Scientist: Our target is a polymerase nucleotidyl transferase domain-containing protein from the TACK group of archaea, possibly just one domain of it. Target sequence: MYRHIEYLKKTRKDLEENLEKYLSDLKSLAEKHGGKAYIFGSYLRGENIAASDIDILIEIPDNIDRLSVLHEARKVAPNTRIEIHVLNKRDAEIFKELIKDYKEITQNGKHEK
The binder is a 75-residue minibinder. Starting sequence: NRRARRRRIRKMLRVVMKLFEDAELNGAGPLSLEEFEAQLEEFGALAGIADDDEEDQELVRKFYNFYRRLRRRSR

Modelled complex:
Amino acid sequence: MYRHIEYLKKTRKDLEENLEKYLSDLKSLAEKHGGKAYIFGSYLRGENIAASDIDILIEIPDNIDRLSVLHEARKVAPNTRIEIHVLNKRDAEIFKELIKDYKEITQNGKHEK
Amino acid sequence: NRRARRRRIRKMLRVVMKLFEDAELNGAGPLSLEEFEAQLEEFGALAGIADDDEEDQELVRKFYNFYRRLRRRSR
């Protein structure tokens, strides 16, 4: 239990220090493959980051291997508080309708809708 | 509050999506439709999905159909 609490503190500190870099790198990864990256979920609503995961959607063209991109994304943003989903363009549109609230990640790791 | 309930439903649907993605990445294959339905029933009770609420049922149906679509593509 105490080691788990220390792990959670470590991942939170890493996120606070590196989130902009992770978001910028995820945006760049999506664009490298001809796609886009979005942030959604409780972080988007300004809720407490320590209690919430960071949810990322990467949409890519149909001809790109989703699992390969998911693997790359987890290497680029290795913090386990970042939940990454990779979908082709058509599936991403359906997913966005299901979640409702999302914003595209911009150049500096910030987001726009 | 209906809005809060639907946010909980959407969050639980995302959890099920994560299980699908983790299974694909690990080579285990996606959840069966029966396993997916069982997860929706269990999480639905926790999220307060009402059997007689048309908006709740439509949201669950849309996600179920989305999941079926992803299963066809996961070959």
């Amino acid at each position: 239990m105490y080691r788990h609490i220390e792990y959670l503190k470590k991942t939170r500190k890493d996120l606070e220090e590196n989130l902009e870099k992770y978001l910028s790198d995820l945006k760049s990864l999506a664009e490298k493959h001809g796609g886009k990256a979005y942030i959604f979920g409780s972080y988007l609503r300004g809720e407490n980051i320590a209690a919430s995961d960071i949810d990322i959607l990467i949409e890519i063209p149909d001809n790109i291997d989703r699992l390969s991109v998911l693997h790359e994304a987890r290497k680029v943003a290795p913090n386990t508080r970042i939940e990454i989903h990779v979908l082709n363009k058509r599936d991403a549109e359906i997913f966005k309708e299901l979640i409702k609230d999302y914003k595209e990640i911009t150049q500096n790791g910030k987001h726009e809708k | 509050n209906r809005r809060a309930r639907r946010r909980r439903i959407r969050k639980m649907l995302r959890v099920v999506m994560k299980l699908f993605e983790d299974a694909e990445l690990n080579g285990a294959g996606p959840l069966s439709l029966e396993e997916f339905e069982a997860q929706l029933e269990e999480f639905g009770a926790l999220a307060g999905i009402a059997d007689d609420d048309e908006e709740d049922q439509e949201l669950v149906r849309k996600f179920y159909n989305f999941y079926r679509r992803l299963r066809r593509r996961s070959r």
Where does it sit?

Colleague: On a patch of mixed character. The target offers greasy side chains (Phe40, Leu67, Leu70, Leu87, Ile94, Phe95, Leu98, Ile99), basic ones (Arg45, Arg66, Arg74, Arg90) and acidic ones (Glu47, Asp53, Asp55, Glu83, Asp91, Asp101). The binder covers it with helix 1, roughly Arg7 to Leu25, and helix 3, roughly Lys62 to Leu70. Keep in mind that a model computed the structures and every effect on binding; nothing here is measured.

Scientist: Start with F63W+F66K on helix 3. Binder Phe63 touches target Leu98, and Phe66 covers Asp91, Ile94, Phe95 and Leu98. How does the double swap alter the interaction?

Colleague: It leaves the predicted interaction about unaltered, so the running best stays the starting design. Oddly, neither Trp63 nor Lys66 keeps a steady target contact, and the binder settles in a different pose. The contacts don't explain why that costs nothing.

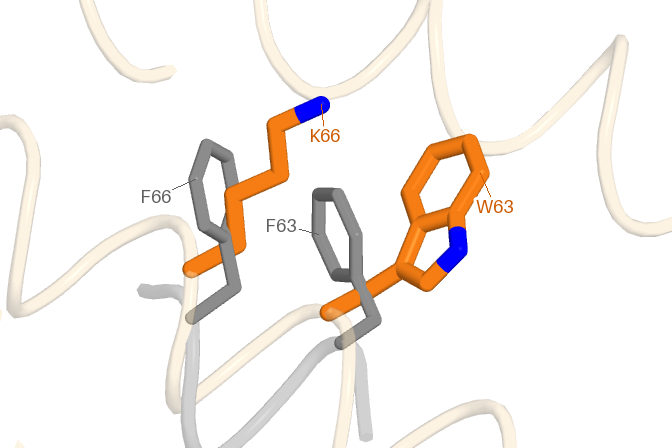
Close-up of F63W and F66K, with the old side chains in gray and the new ones in orange; no target residue, which would be blue, is close enough to be drawn. Only one of the repeated predictions is pictured each time, with dashes for its possible hydrogen bonds; the text follows the consensus of the predictions, so the two can differ.

Scientist: Next, K62F+F66M, on the starting design again. Binder Lys62 lies along target Leu98, and Phe66 has the greasy contacts you just listed. Is this variant a stronger or a weaker candidate?

Colleague: Weaker, by prediction, and the running best stands. The model gives no pose it trusts, so there are no new contacts to read. Methionine is still greasy but lacks the aromatic ring, which may matter here, though Lys62 changed too.

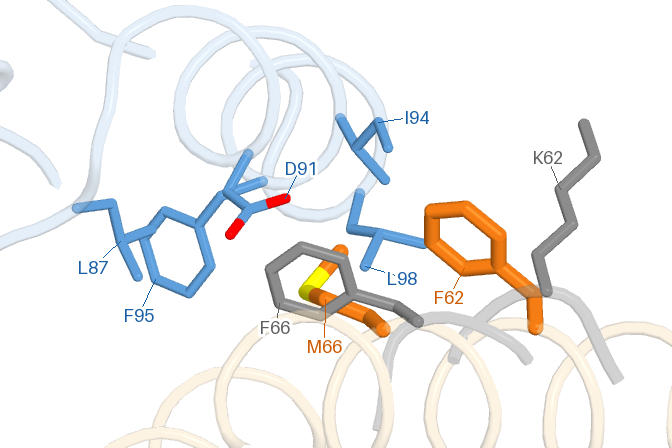
Close-up of K62F and F66M near target Leu87, Asp91, Ile94, Phe95 and Leu98.

Scientist: Now F66L+R69L. Binder Arg69 pairs with target Asp91 and rests on Ile94, though it also sits near Arg90, a like charge. Does the pair of swaps cost us anything?

Colleague: Yes, a large loss of predicted binding, so it isn't carried forward. Again the pose can't be trusted. A likely contributor is that leucine has no charge to offer Asp91, but Phe66 shrinks at the same time, so the blame can't be divided.

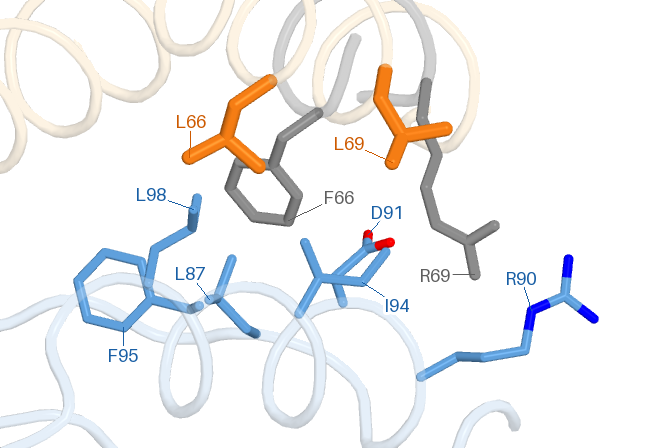
Close-up of F66L and R69L near target Leu87, Arg90, Asp91, Ile94, Phe95 and Leu98.

Scientist: What does D22W+F66W do to binding? Binder Asp22, on helix 1, forms a salt bridge with target Arg74, and Phe66 is in its usual greasy spot.

Colleague: It weakens it badly, according to the model, and the running best is unchanged. With no reliable pose, the reason is a guess: Trp22 gives up the negative charge facing Arg74, and Trp66 is bulkier than the phenylalanine it replaces.

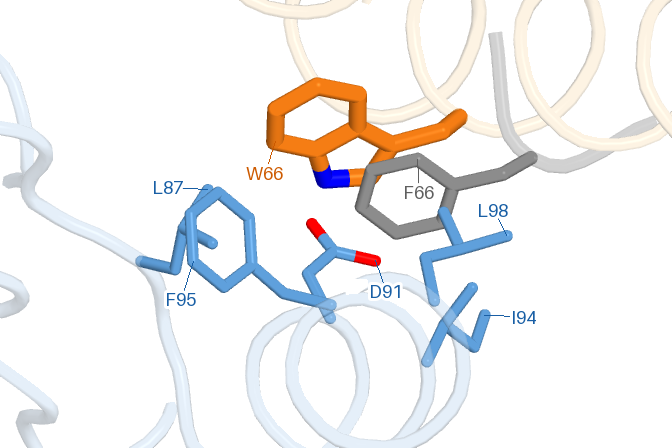
Close-up of F66W near target Leu87, Asp91, Ile94, Phe95 and Leu98.

Scientist: And M17F+F63Y? Binder Met17 touches target Leu87 from helix 1, and Phe63 touches Leu98. In what direction does this move binding?

Colleague: Downward, in the predictions, so we stay with the starting design. The model isn't sure of this pose either. Phe17 is stiffer than methionine and Tyr63 adds a polar group beside Leu98; either could hurt, and nothing separates them.

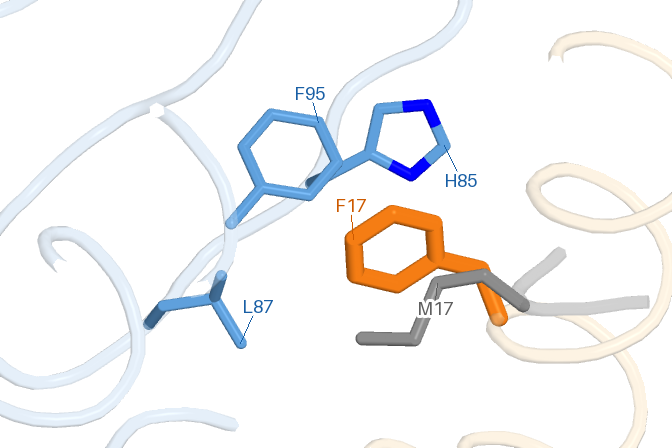
Close-up of M17F near target His85, Leu87 and Phe95.

Scientist: Back to helix 1 with M12A+L25E. Binder Met12 has no steady target contact, while Leu25 lies against target Leu70 and Arg74. How is the interaction altered?

Colleague: It is enhanced, on the model's reckoning, and this variant becomes the running best. Glu25 now forms a salt bridge with Arg74 and a hydrogen bond to His71. An acid beside a basic residue is a sensible match, though M12A came along and its share is unknown.

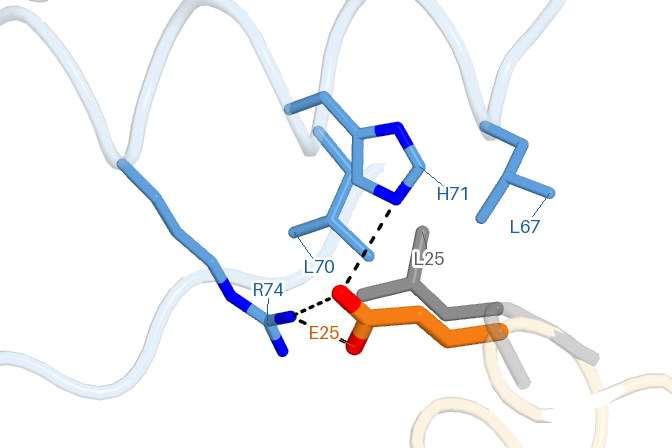
Close-up of L25E near target Leu67, Leu70, His71 and Arg74.

Scientist: On that new background, take R10E+R14F. Binder Arg10 hydrogen-bonds to the backbone of target Leu98 and lies on Ile99; Arg14 pairs with Asp55 and covers Phe40. Stronger or weaker?

Colleague: Weaker, it seems from the predictions, and the running best holds. Glu10 does gain a salt bridge with Arg45, but it also sits near Asp101, a like charge. Phe14 moves over to Glu83 and His85. Losing the charge pair with Asp55 is a plausible cost.

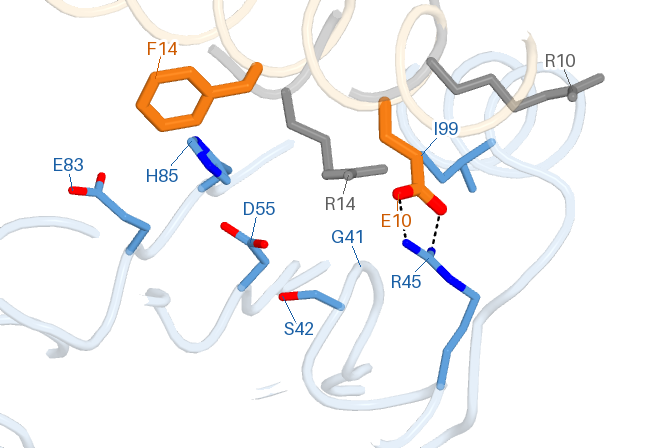
Close-up of R10E and R14F near target Gly41, Ser42, Arg45, Asp55, Glu83, His85 and Ile99.

Scientist: Does R10L+L13Y cost us anything? Arg10 has the same contacts as before, and binder Leu13 nestles against target Phe95 and Leu98.

Colleague: Yes, a large predicted loss, and it is dropped. Leu10 turns to Phe40 and Gly41, while Tyr13 keeps Phe95, loses Leu98 and picks up Phe40 and His85. Contacts remain, then, but Leu10 can't hydrogen-bond through its side chain, and Tyr13 brings a polar group into a greasy spot.

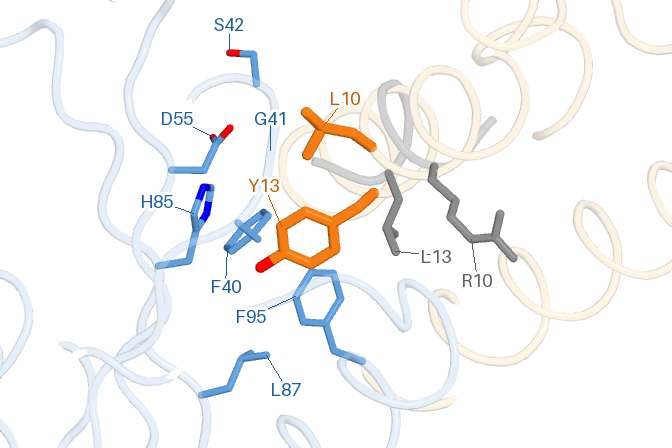
Close-up of R10L and L13Y near target Phe40, Gly41, Ser42, Asp55, His85, Leu87 and Phe95.

Scientist: What does R10Q+E24Q do? Besides Arg10, this changes binder Glu24, which forms a salt bridge with target Arg66.

Colleague: It weakens predicted binding, so the running best stays. Gln10 hydrogen-bonds to Arg45 and keeps Ile99; Gln24 still hydrogen-bonds to Arg66. Both swaps leave neutral side chains next to basic target residues, probably a poorer match than an acid, but which one matters is open.

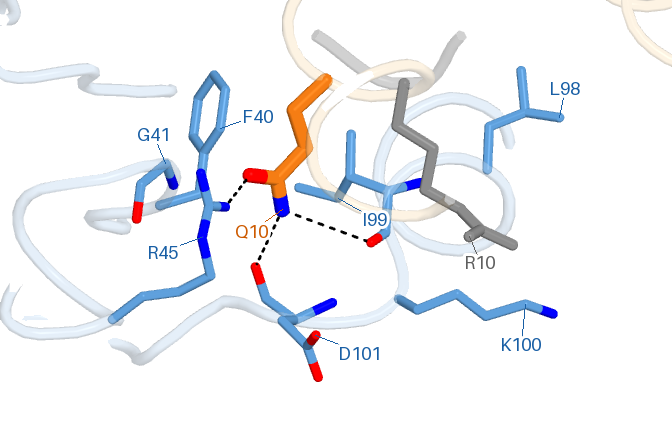
Close-up of R10Q near target Phe40, Gly41, Arg45, Leu98, Ile99, Lys100 and Asp101.

Scientist: Then E21D+F63R. Binder Glu21 hydrogen-bonds to target His85 and to the backbone of Val86, and Phe63 rests on Leu98. Which way does binding move?

Colleague: Downward, the model expects, and nothing is carried forward. Asp21 comes only marginally near Arg66, Arg63 finds no steady partner, and the pose shifts. The shorter acid may simply not reach its old contacts, but Phe63 is lost as well, so E21D isn't judged on its own.

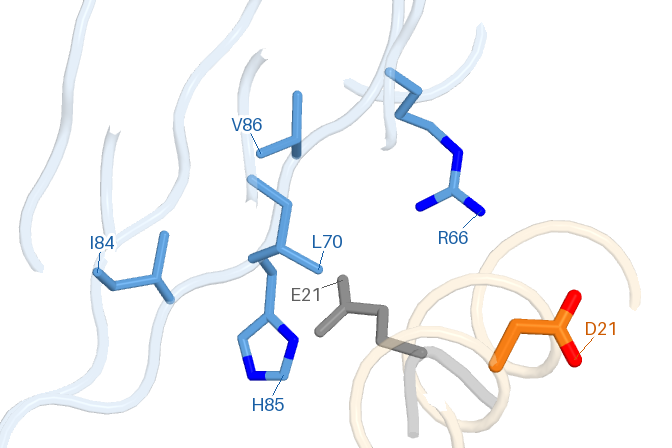
Close-up of E21D near target Arg66, Leu70, Ile84, His85 and Val86.

Scientist: Two neighbours now, E24H+E25K. Glu24 pairs with target Arg66; Glu25 pairs with Arg74 and hydrogen-bonds to His71. How is the interaction altered?

Colleague: It is greatly diminished in the predictions, and the running best remains. His24 leans on Leu67, and Lys25 holds nothing steadily. The likely reason is charge: two acids facing a basic stretch are gone, and one is now a base.

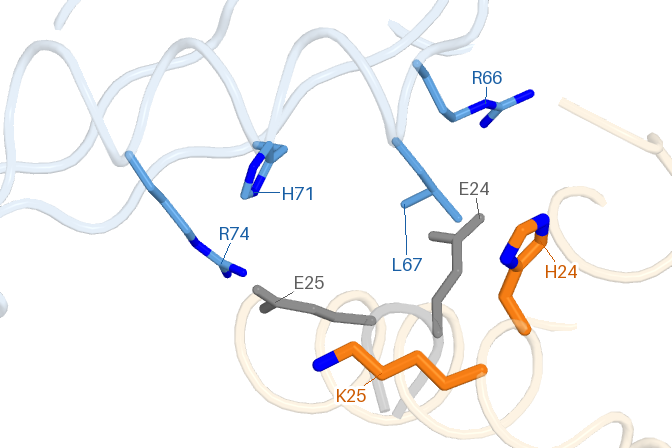
Close-up of E24H and E25K near target Arg66, Leu67, His71 and Arg74.

Scientist: E25Y+L59V keeps us at position 25. Binder Leu59, on helix 3, only just reaches target Leu98. Stronger or weaker?

Colleague: Much weaker, as modelled, so it is set aside. Neither Tyr25 nor Val59 has a steady target contact, and Arg10 loses Ile99. Tyrosine can't supply the negative charge that Arg74 was paired with, which probably hurts; the small change at 59 can't be ruled out.

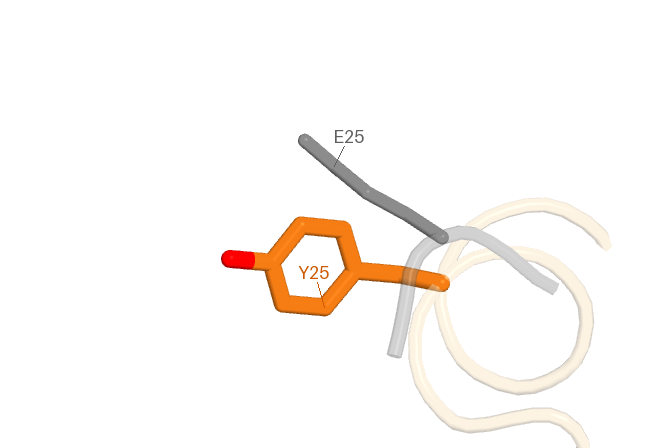
Close-up of E25Y; no target residue is close enough to be drawn.

Scientist: Does E21K+E25Q cost us anything? Glu21 has its bonds to target His85 and Val86, Glu25 its pairing with Arg74.

Colleague: Yes, binding is predicted to drop, and the running best stays put. Lys21 ends up near Arg74, like charge against like, and Gln25 makes no steady contact. Losing negative charge on this basic side is the likely trouble, with the two swaps inseparable.

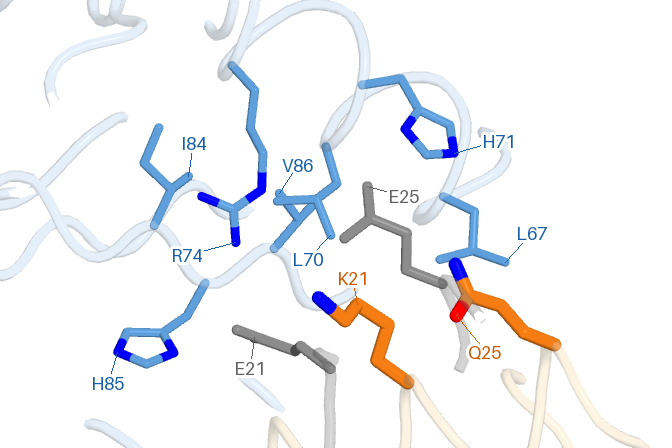
Close-up of E21K and E25Q near target Leu67, Leu70, His71, Arg74, Ile84, His85 and Val86.

Scientist: What does R14E+L59I do to binding? Arg14 still pairs with target Asp55 and covers Phe40, and Leu59 is at the edge of Leu98.

Colleague: It weakens it, by the model's estimate, and isn't kept. Glu14 now faces Asp55, acid against acid, which is the natural suspect. Several greasy contacts nearby go too, including Leu13 on Phe95, while Ile59 adds nothing steady.

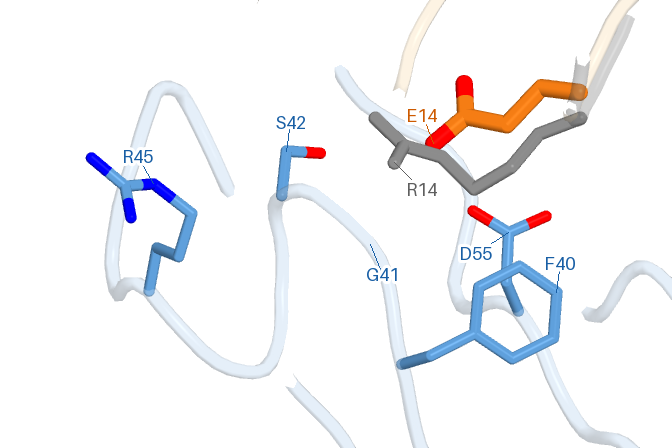
Close-up of R14E near target Phe40, Gly41, Ser42, Arg45 and Asp55.

Scientist: Now L13Y+R69N. Leu13 sits against target Phe95 and Leu98; Arg69 pairs with Asp91 and touches Ile94. In what direction does binding move?

Colleague: Steeply downward, in prediction, so the running best is unchanged. No trustworthy pose comes back. Asn69 is neutral and shorter, so it can't replace the salt bridge to Asp91, and Tyr13 is again more polar than leucine. Either or both may be responsible.

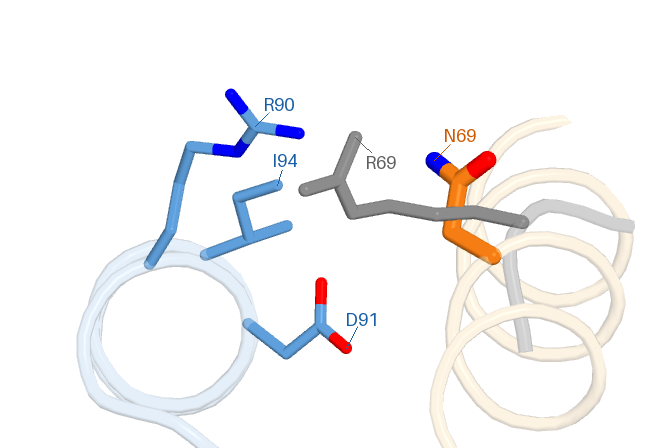
Close-up of R69N near target Arg90, Asp91 and Ile94.

Scientist: R10E+E21D puts together two swaps we have met with other partners. Arg10 holds the backbone of target Leu98 and lies on Ile99; Glu21 holds His85 and the backbone of Val86. How is the interaction altered?

Colleague: It is enhanced by a wide margin, the model predicts, and this variant is the new running best. Glu10 forms a salt bridge with Arg45 and lies on Phe40 and Gly41. Asp21 forms one with Arg66 and touches Leu70. Two acids meeting two bases is the likely reason, though their shares can't be split.

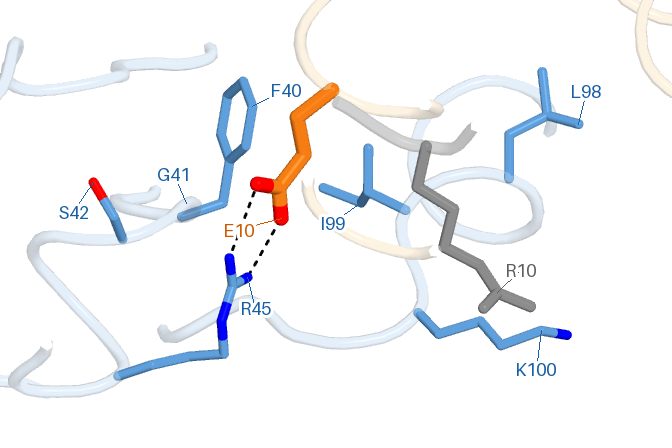
Close-up of R10E near target Phe40, Gly41, Ser42, Arg45, Leu98, Ile99 and Lys100.

Scientist: On top of that, E24Q+K62R. Glu24 pairs with target Arg66 and rests on Leu67; Lys62 no longer has a steady contact. Stronger or weaker?

Colleague: Neither; the two look about equivalent in the predictions, so the running best stays. Gln24 keeps a hydrogen bond to Arg66 and its place on Leu67, and Arg62 only grazes Leu98. With Asp21 also paired to Arg66, the charge at 24 may be less critical.

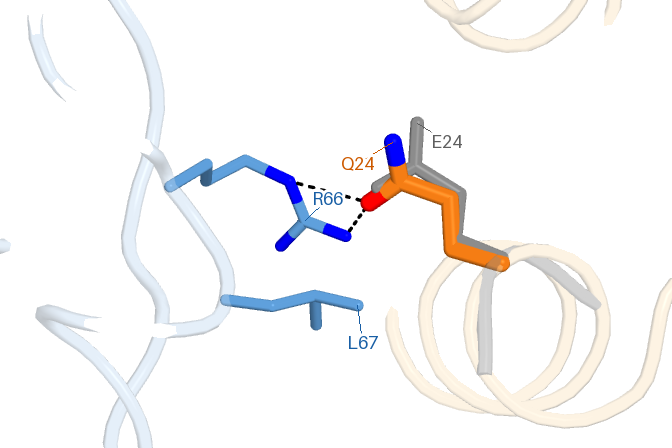
Close-up of E24Q near target Arg66 and Leu67.

Scientist: And E24Q+K18R? Binder Lys18 has no steady target contact in this background, and Glu24 is as before. Any cost?

Colleague: No real cost; predicted binding about holds, and the running best is kept. Arg18 finds no steady partner either, and Gln24 again keeps Arg66 and Leu67. Swapping one base for another where nothing is touched would be expected to change little.

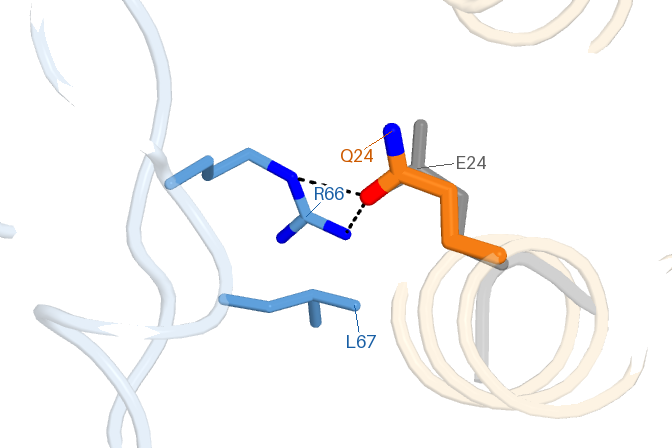
Close-up of E24Q near target Arg66 and Leu67.

Scientist: So which design ends up on top?

Colleague: The one carrying R10E+M12A+E21D+L25E, predicted to be far better than the start, with a confidently modelled interface. Final sequence: NRRARRRRIEKALRVVMKLFDDAEENGAGPLSLEEFEAQLEEFGALAGIADDDEEDQELVRKFYNFYRRLRRRSR

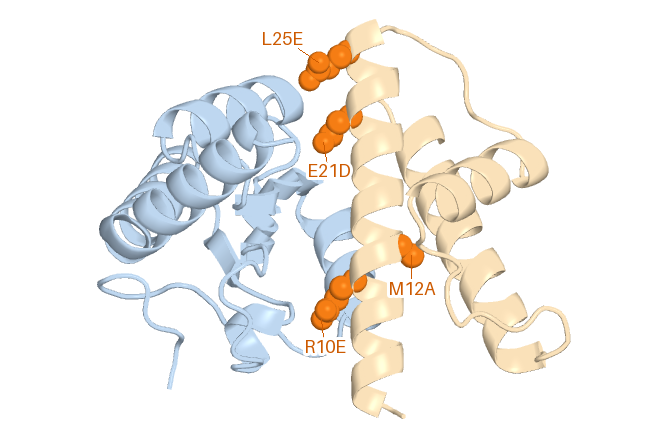
The whole final complex, with the target in pale blue, the binder in pale orange and the side chains that differ from the start as orange spheres.

Scientist: What does this target want from a binder, then?

Colleague: Mostly, the predictions favor matching charge along helix 1. Acids suit positions 10, 21, 24 and 25, which face target Arg45, Arg66, Arg74 and His71. At 25, glutamate came in with a gain, while lysine, tyrosine and glutamine all came with losses. Position 24 tolerates glutamine in the final background, but histidine arrived with a large loss.

Scientist: Yet R10E and E21D each lost once.

Colleague: Yes, with R14F and F63R respectively, so their benefit is shown only together. Position 14 favors arginine, facing Asp55; phenylalanine and glutamate both came with losses. Arginine also looks right at 69, facing Asp91, since leucine and asparagine both came with large ones.

Scientist: And the greasy part?

Colleague: Keep Leu13 and Met17 against Phe95 and its neighbours; tyrosine at 13 and phenylalanine at 17 fared worse, always alongside another swap. Phe66 seems best left alone, as methionine, leucine and tryptophan all came with losses, though lysine held even in a shifted pose. Avoid bases facing the target's arginines, acids facing Asp55, and polar groups in the greasy pocket. Since every variant paired two swaps, testing them singly would be the way to firm this up.